Supplementary note: sequence changes in a computed minibinder against an RlpA-like double-psi beta-barrel protein from Puccinia graminis f. sp. tritici

Target, RlpA-like double-psi beta-barrel domain-containing protein: MYGRFLVTCLLIMTSNAWCSAIRRHFSHRSRNYASGEARYYEVATGAQTACGGYHTSSQAICAAGASVFGQGHRCGKSLVIYYGSKHVVCILDDKCPSCAGDSLDLSPAVFKALAPLSQGVLQVHWQFV
Starting binder, 72 residues: MKVLTLKIKYEGKEKELLVFKPEPDPKGEPPEPVFIARYKGTYTLLSPKEILEYLKKNYPKEYEEVLKFLKA

Structure prediction before any mutation:
């Protein structure tokens, strides 16, 4: 809440990370953002997704690695994904076995909302909605 | 992020419109809302301009509800 306002009072710290110290002190209401790579994949394979769906490349879905996906408890949850000044929402619907850590595999429609497909891999941060 | 859900008929089908209000701290620019149509397990990203024009014309009460939600 007081993050921006505390900057003026707490900028006594001489660290070159004073902007990051300010952010730590801000401790904005928000939670930990996950960070990782975002790729895209062919969604319309005819195979059922790990959450039981059948989808097309134009749909707003995404896949996550095993730890993020869980045992299916997170199926249908929304993720907000940030890339630079851009953002998008996708619905978690699949498991990405090759995704390390917090990396995501996005439908082409979701990926294109952030950057051209030709970029291949984006460095993103994201959180559950 | 807050989510508003509405029921509308869109493209000939009765769908749920999910309206996502972005977090208030994106760097340097006002966050744009995200609109997703949900229909029988499918999810479609919608153009905010197009869906807002559609709501204004065809669902004026819901349009006002969306505007209030995005401004709250």
């Amino acid at each position: 809440m007081y993050g921006r306002f505390l900057v003026t009072c707490l900028l006594i710290m001489t660290s070159n990370a004073w902007c990051s110290a300010i952010r730590r002190h801000f401790s904005h209401r928000s939670r930990n953002y996950a960070s990782g790579e975002a790729r895209y994949y062919e969604v319309a394979t005819g195979a059922q997704t790990a959450c039981g769906g059948y989808h097309t490349s134009s749909q707003a879905i995404c896949a996550a690695g095993a730890s993020v996906f869980g045992q299916g408890h997170r199926c249908g949850k929304s993720l907000v994904i940030y890339y630079g000044s851009k953002h998008v929402v996708c619905i978690l619907d699949d498991k990405c076995p090759s995704c390390a850590g917090d990396s995501l595999d996005l439908s082409p429609a979701v990926f294109k909302a952030l950057a051209p497909l030709s970029q291949g891999v984006l460095q993103v941060h994201w959180q559950f909605v | 992020m807050k989510v508003l859900t509405l029921k509308i008929k869109y493209e000939g089908k009765e769908k749920e419109l999910l309206v996502f209000k972005p977090e208030p701290d994106p760097k340097g620019e006002p966050p744009e809302p995200v609109f997703i149509a949900r229909y029988k397990g499918t999810y479609t990203l919608l153009s905010p301009k197009e869906i807002l024009e559609y709501l204004k014309k065809n669902y004026p009460k819901e349009y006002e509800e969306v505007l209030k939600f995005l401004k709250a």

The target comes from the fungus that causes wheat stem rust. All structures here are computed models, and whether a mutation helps, harms or does nothing to binding is likewise a computed judgement, not a measurement.

The site on the target is largely nonpolar. Strand residues V80, V88, V89 and I91 lie alongside A60 and the helical A109, V110 and A113, while Y54, H55, S58 and Q59 offer polar groups, and Y33, Y82, H87 and H125 add rings. The starting binder meets this surface with M1, with F20 on strand 2, with the loop from P22 to E32, and with strands 3 and 4. Each round below mutates the binder only and is compared with the template, meaning the best design so far.

The first round combines E23I, E29N and Y43L. In the template, loop residues E23 and E29 make only marginal contact, E23 with target R29 and Y82, E29 with target S85. Y43, on strand 4, pairs backbone to backbone with target A60 and lays its ring on target I91. Due to the three mutations together, the interaction is predicted to be badly undermined, and the template stays. The model no longer places the binder reliably, so there are no new contacts to read. Losing the aromatic ring over I91 may contribute, but the round doesn't separate the three.

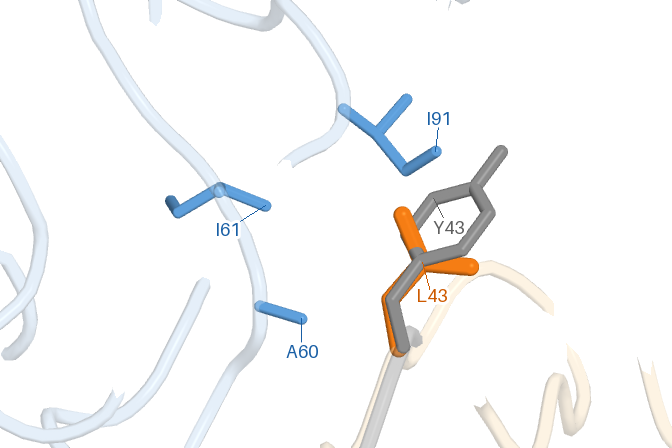
Close-up of Y43L, with the old side chain in gray, the new one in orange and target residues A60, I61 and I91 in blue. Each close-up shows one of several predicted models, with close polar atoms joined by dashes; only those that persist from model to model count as bonds in the text.

The second round pairs D25E with L45I. D25 sits in the loop without a lasting target contact; L45, on strand 4, packs against target A60, V88 and V110. What the pair produces, where the target is concerned, is weaker predicted binding, and the template is kept. E25 now reaches target Y82, but I45 touches only A60 and V110. Isoleucine is as greasy as leucine but branches differently, so a poorer fit near V88 is a plausible cause.

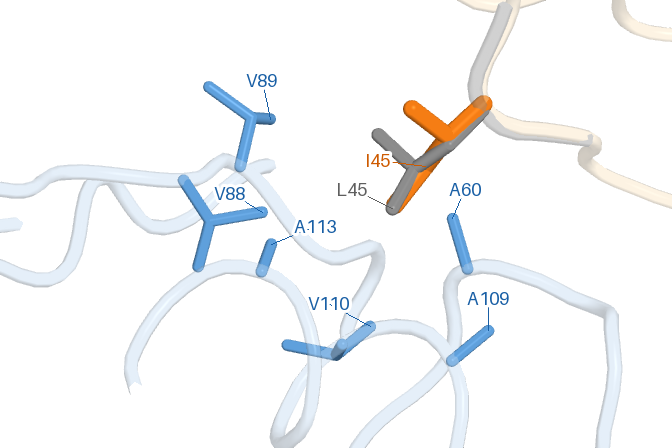
Close-up of L45I beside target residues A60, V88, V89, A109, V110 and A113.

The third round makes P22S and V34I. P22, in the loop, rests on target H87, and V34, on strand 3, rests on target V89. Our read on this pair: probably no real difference in predicted affinity, so the template stays. S22 makes only slight contact with target Y82 and H87, whereas I34 spreads over H87, V88 and V89. The larger nonpolar side chain may offset what the smaller polar one gives up.

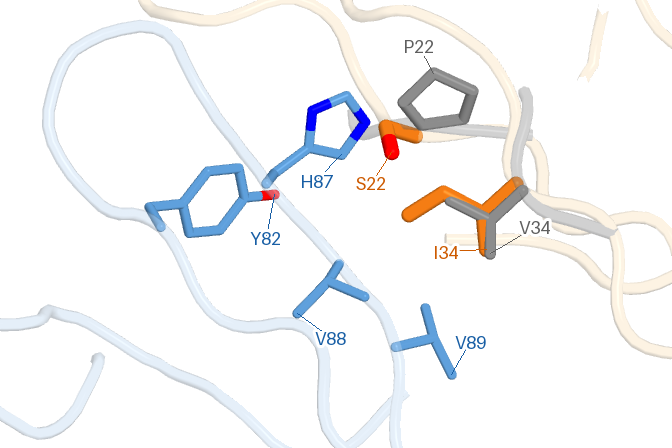
Close-up of V34I and P22S beside target residues Y82, H87, V88 and V89.

The fourth round tests E29Q with T42H. E29 grazes target S85 from the loop, and T42, on strand 4, packs against target Q59. Logged against the template, the double mutant is predicted equivalent, and it is not carried forward. Q29 settles more fully on S85, and H42 keeps its packing on Q59 while adding a side-chain hydrogen bond to it. The contacts don't explain why these additions bring no predicted gain.

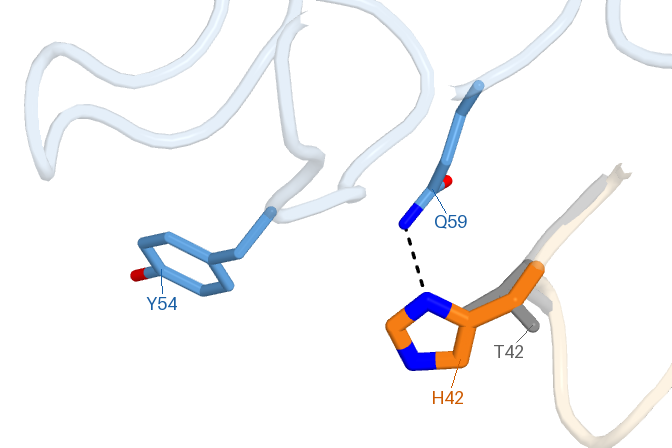
Close-up of T42H beside target residues Y54 and Q59.

The fifth round joins E23H, V34I and L45W. E23 has its slight contact with target R29 and Y82, V34 covers target V89, and L45 packs on target A60, V88 and V110. The model suggests that this trio leaves affinity for the target much lower than before; the template stays. No dependable placement remains to show new contacts. V34I was close to neutral alongside P22S, so suspicion falls more on H23 or W45, where a bulky indole may be too large for the space leucine fills.

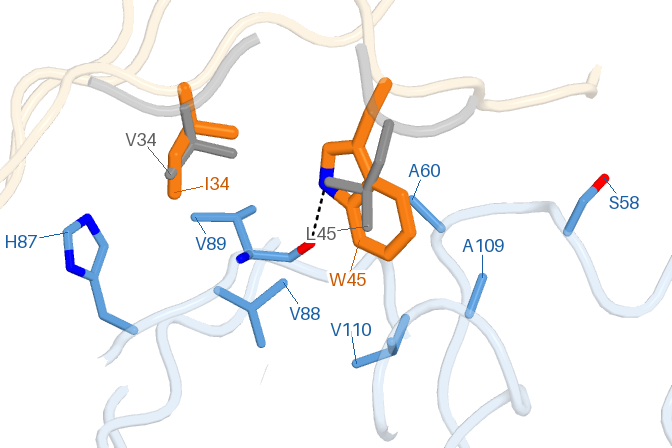
Close-up of L45W and V34I beside target residues S58, A60, H87, V88, V89, A109 and V110.

The sixth round brings P31V, I36L and T42Q. P31, in the loop, only brushes target H87; I36, on strand 3, packs on target V89; T42 packs on target Q59. The triple mutant is a binder that, compared to the template, is predicted to grip the target far more firmly, and it becomes the new template. V31 now packs on Y82 and H87, L36 moves to I91, and the Q42 side chain hydrogen-bonds to H55, Q59 and the backbone of Y54. The whole pose shifts too: E23 and P24 gain backbone hydrogen bonds to target Y82 and Y33, D25 reaches Y82, and L45 lets go of V110. Glutamine's polar amide suits this polar patch, but the gain belongs to the set.

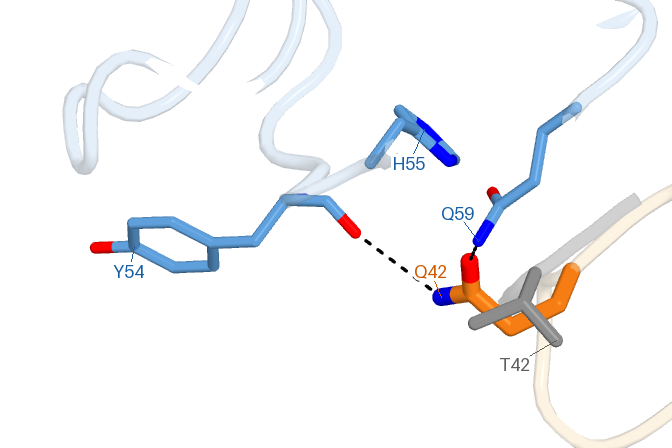
Close-up of T42Q beside target residues Y54, H55 and Q59.

The seventh round applies K27S, V31P and L36I, returning positions 31 and 36 to their starting residues while Q42 remains. K27 has no steady target contact, V31 packs on target Y82 and H87, and L36 packs on target I91. Due to these mutations, the interaction is predicted to be severely undermined, and the template holds. P31 keeps H87 but loses Y82, I36 turns from I91 to A60 and V89, and P26 drops its contacts with Y82 and H125. Less nonpolar contact around Y82 may be part of the cause; K27S clouds the comparison.

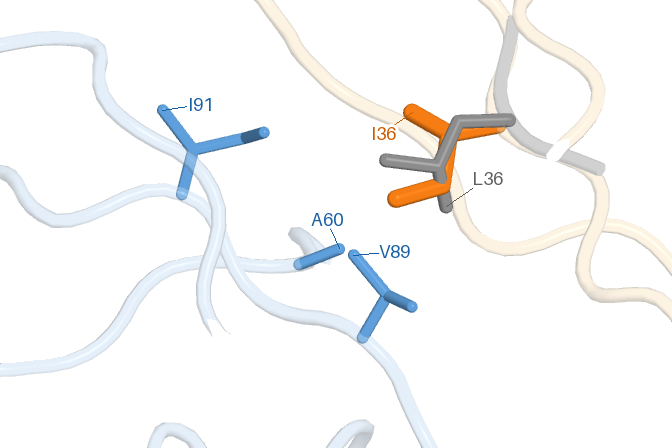
Close-up of L36I beside target residues A60, V89 and I91.

The eighth round introduces E23Y, G28Y and L36R. E23 makes a backbone hydrogen bond to target Y82, G28 has no steady contact, and L36 packs on target I91. What the trio produces, where the target is concerned, is much weaker predicted binding, so the template stays. The binder's placement can't be trusted, and no new contacts can be described. A charged arginine in place of leucine beside I91 is a likely burden, though two added tyrosines could matter as well.

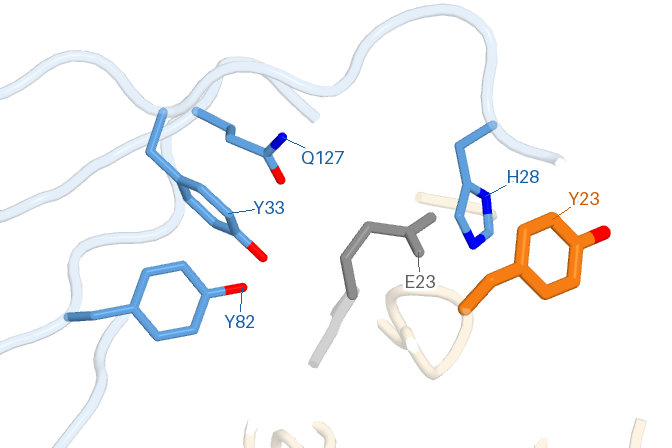
Close-up of E23Y, laid onto the earlier design's pose, beside target residues H28, Y33, Y82 and Q127.

The ninth round combines E29D, E32L and L45V. E29 now lacks a steady target contact, E32 makes a backbone hydrogen bond to target H87, and L45 packs on target A60 and V88. Our read on the set: probably a large loss in predicted affinity, and the template is retained. Again the model finds no settled arrangement. Valine is shorter than leucine and may fill the space near A60 and V88 less well, but E32L is an equally open suspect.

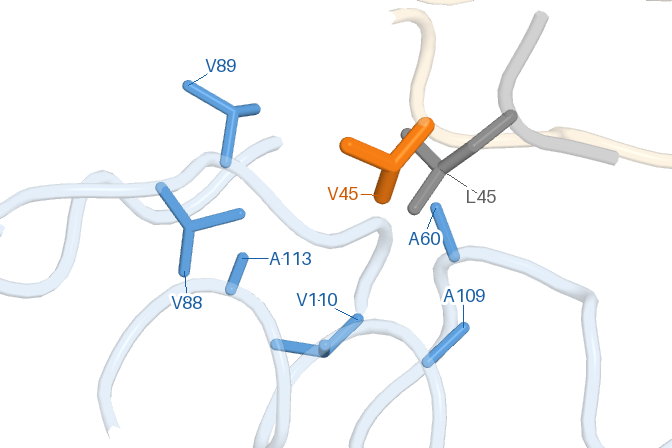
Close-up of L45V beside target residues A60, V88, V89, A109, V110 and A113.

The tenth round makes E23R, Y43K and L45M. E23 has its backbone bond to target Y82, Y43 pairs with the backbone of A60 and packs on I91, and L45 packs on A60 and V88. Logged against the template, the triple mutant is predicted far worse, and the template stays. No reliable contacts survive for comparison. As in the first round, position 43 loses its ring, here to a charged chain facing nonpolar I91, which may explain part of the loss.

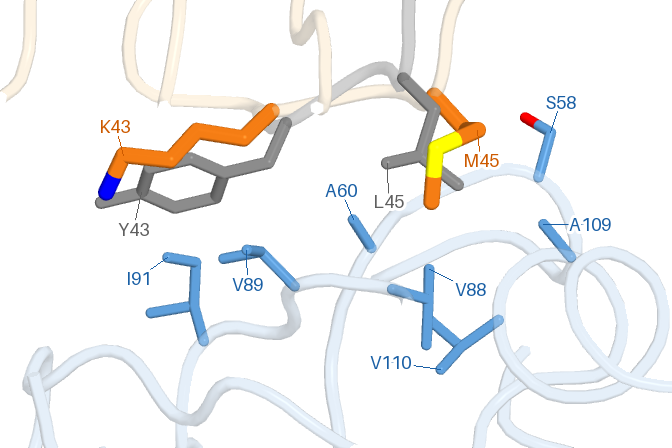
Close-up of L45M and Y43K beside target residues S58, A60, V88, V89, I91, A109 and V110.

The eleventh round pairs K7P with E23P. K7, on strand 1, has no steady target contact, and E23 offers its backbone hydrogen bond to target Y82. The model suggests that this pair leaves affinity for the target higher than before, and the double mutant becomes the template. P7 still touches nothing on the target. P23 keeps the backbone bond to Y82 and adds packing on V80, a contact M1 gives up. A compact nonpolar ring suits V80, so P23 is the likelier contributor, but K7P was not tested apart.

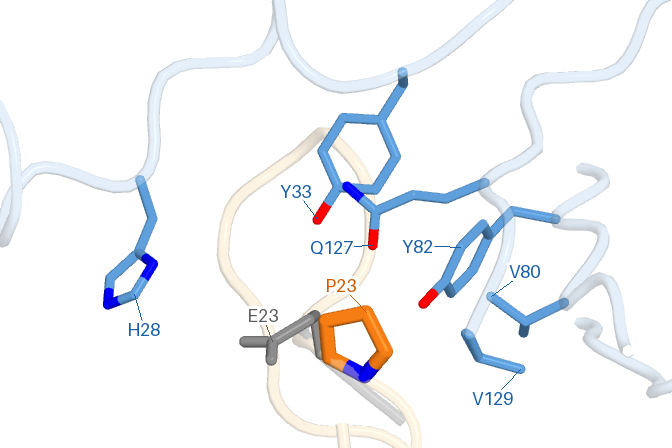
Close-up of E23P beside target residues H28, Y33, V80, Y82, Q127 and V129.

The twelfth round applies D25N, V31I and L45M. D25 packs on target Y82, V31 on target Y82 and H87, and L45 on target A60 and V88. The result is a binder that, compared to the template, is predicted to grip the target less firmly, so it is set aside. N25 and I31 keep their predecessors' contacts, but M45 leaves A60 and V88 for A109, while L36 picks up A60. Methionine's longer, more flexible chain may fit less snugly here.

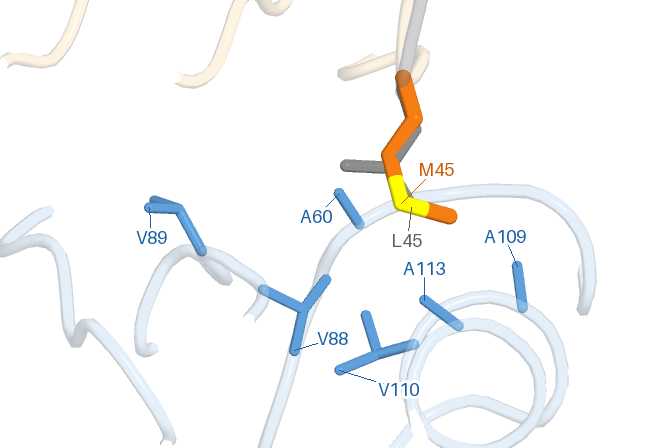
Close-up of L45M beside target residues A60, V88, V89, A109, V110 and A113.

The thirteenth round joins F20Y, V31S and L36M. F20 packs on target S78, V89 and V129; V31 on Y82 and H87; L36 on I91. Despite all three, the interaction is predicted to be essentially undisturbed, and the template stays. Y20 keeps every contact and adds a hydrogen bond to S78, S31 loses Y82, and M36 adds A60 and V89 to I91. Nearby, P23 gains Q127 and P22 loses V80. Small gains and losses may cancel.

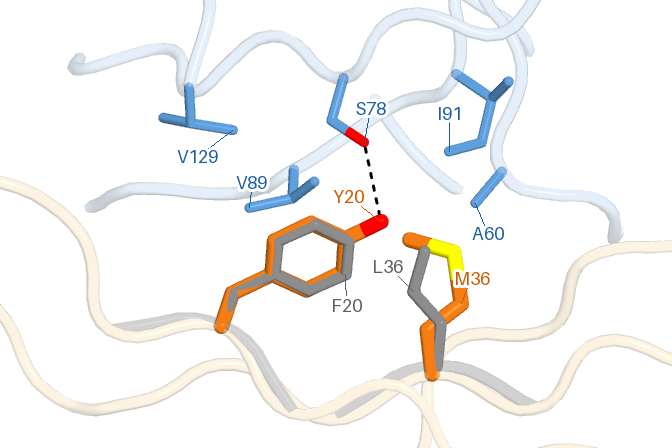
Close-up of F20Y and L36M beside target residues A60, S78, V89, I91 and V129.

The fourteenth round makes E32S and V34W. E32 holds its backbone hydrogen bond to target H87, and V34 packs on target V89. What the pair produces, where the target is concerned, is much weaker predicted binding; the template remains. Yet S32 keeps the backbone bond, and W34 packs on V80, H87, V88 and V89 and hydrogen-bonds to H87. Only P22's contact with V80 is lost. The contacts alone don't account for the drop, though tryptophan's bulk may strain its surroundings.

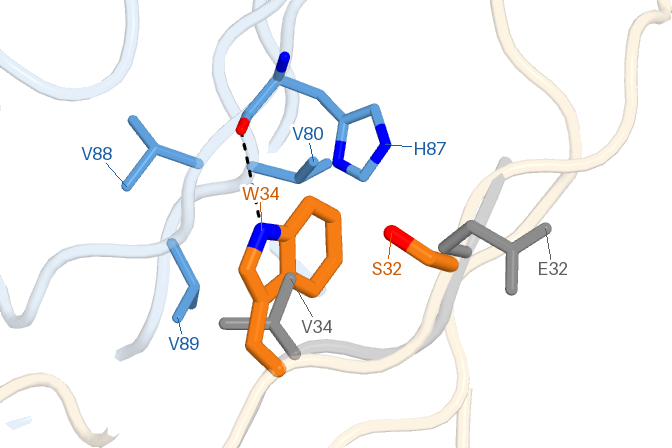
Close-up of V34W and E32S beside target residues V80, H87, V88 and V89.

The fifteenth round tests P23W with E32N. P23 packs on target V80 and makes a backbone bond to Y82, while E32 makes its own to H87. Our read on the pair: probably a large loss in predicted affinity, and the template stays. N32 retains the backbone bond, but W23 loses the one to Y82 and only skims Y33, V80, Y82, Q127 and V129. The large indole may not settle where compact proline does.

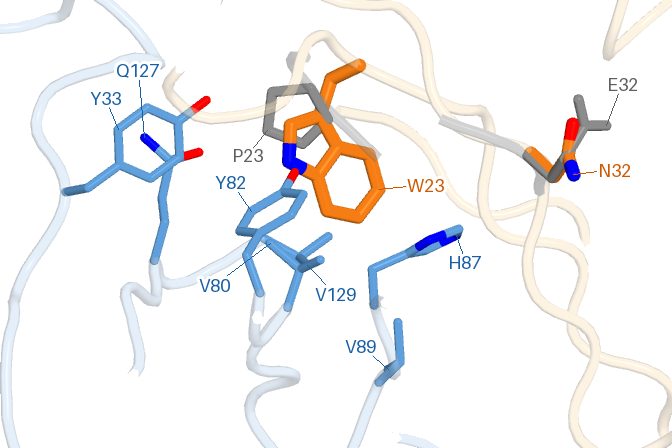
Close-up of P23W and E32N beside target residues Y33, V80, Y82, H87, V89, Q127 and V129.

The sixteenth round places lysine at two contact positions, P23K and L45K. P23 has its packing on target V80 and backbone bond to Y82; L45 covers A60 and V88. Logged against the template, the double mutant is predicted far worse and is not adopted. The model gives no dependable pose. Two positive charges set against nonpolar target residues are a reasonable explanation, though their shares can't be divided.

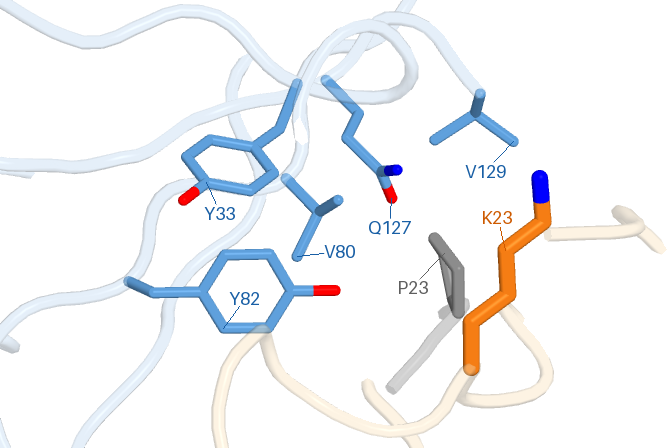
Close-up of P23K beside target residues Y33, V80, Y82, Q127 and V129.

The eleventh-round design is therefore the best overall. It differs from the start by K7P, E23P, P31V, I36L and T42Q, and is predicted to bind far better.

Final binder: MKVLTLPIKYEGKEKELLVFKPPPDPKGEPVEPVFLARYKGQYTLLSPKEILEYLKKNYPKEYEEVLKFLKA

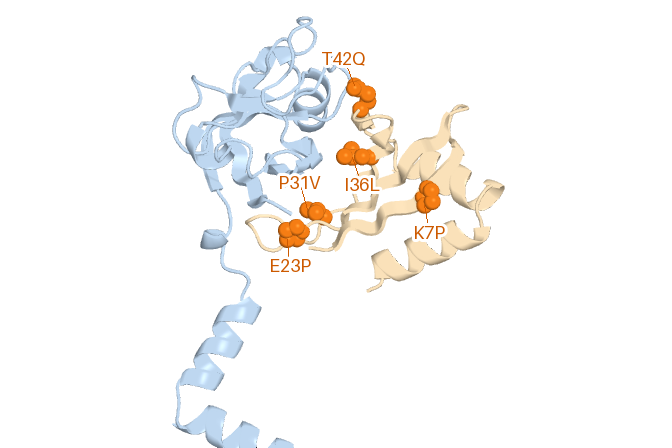
The whole final complex, with the target in pale blue, the binder in pale orange and the side chains that differ from the start as orange spheres.

What this target wants from a binder, as far as the predictions favor anything, is a nonpolar face with polar groups at chosen points. On strand 4, position 45 favors leucine against target A60 and V88: isoleucine, valine, methionine, tryptophan and lysine all appear in losing rounds, though never alone. Position 43 favors tyrosine, whose ring covers I91; leucine and lysine both coincide with large losses. At position 42, glutamine reaches Y54, H55 and Q59, and it belongs to the most improved set, while histidine, bonding only to Q59, changes little.

On strand 3, position 36 favors a flexible nonpolar chain over I91. Leucine serves, methionine is tolerated in its one round, and arginine is best avoided. Position 34 accepts valine or isoleucine against V89, but tryptophan is a risk. On strand 2, F20 fills a nonpolar role that tyrosine appears able to share.

In the loop, position 23 favors proline against V80 and Y82, with bulky or charged replacements best avoided. Position 31 suits valine, next to Y82 and H87; its other variants give mixed results in combination. Keeping D25 and E32 is the cautious choice, since every round that changes either is predicted to lose, even where the contacts survive. The broader lesson is that added contacts alone do not predict a gain: fit and polarity have to match the target as well.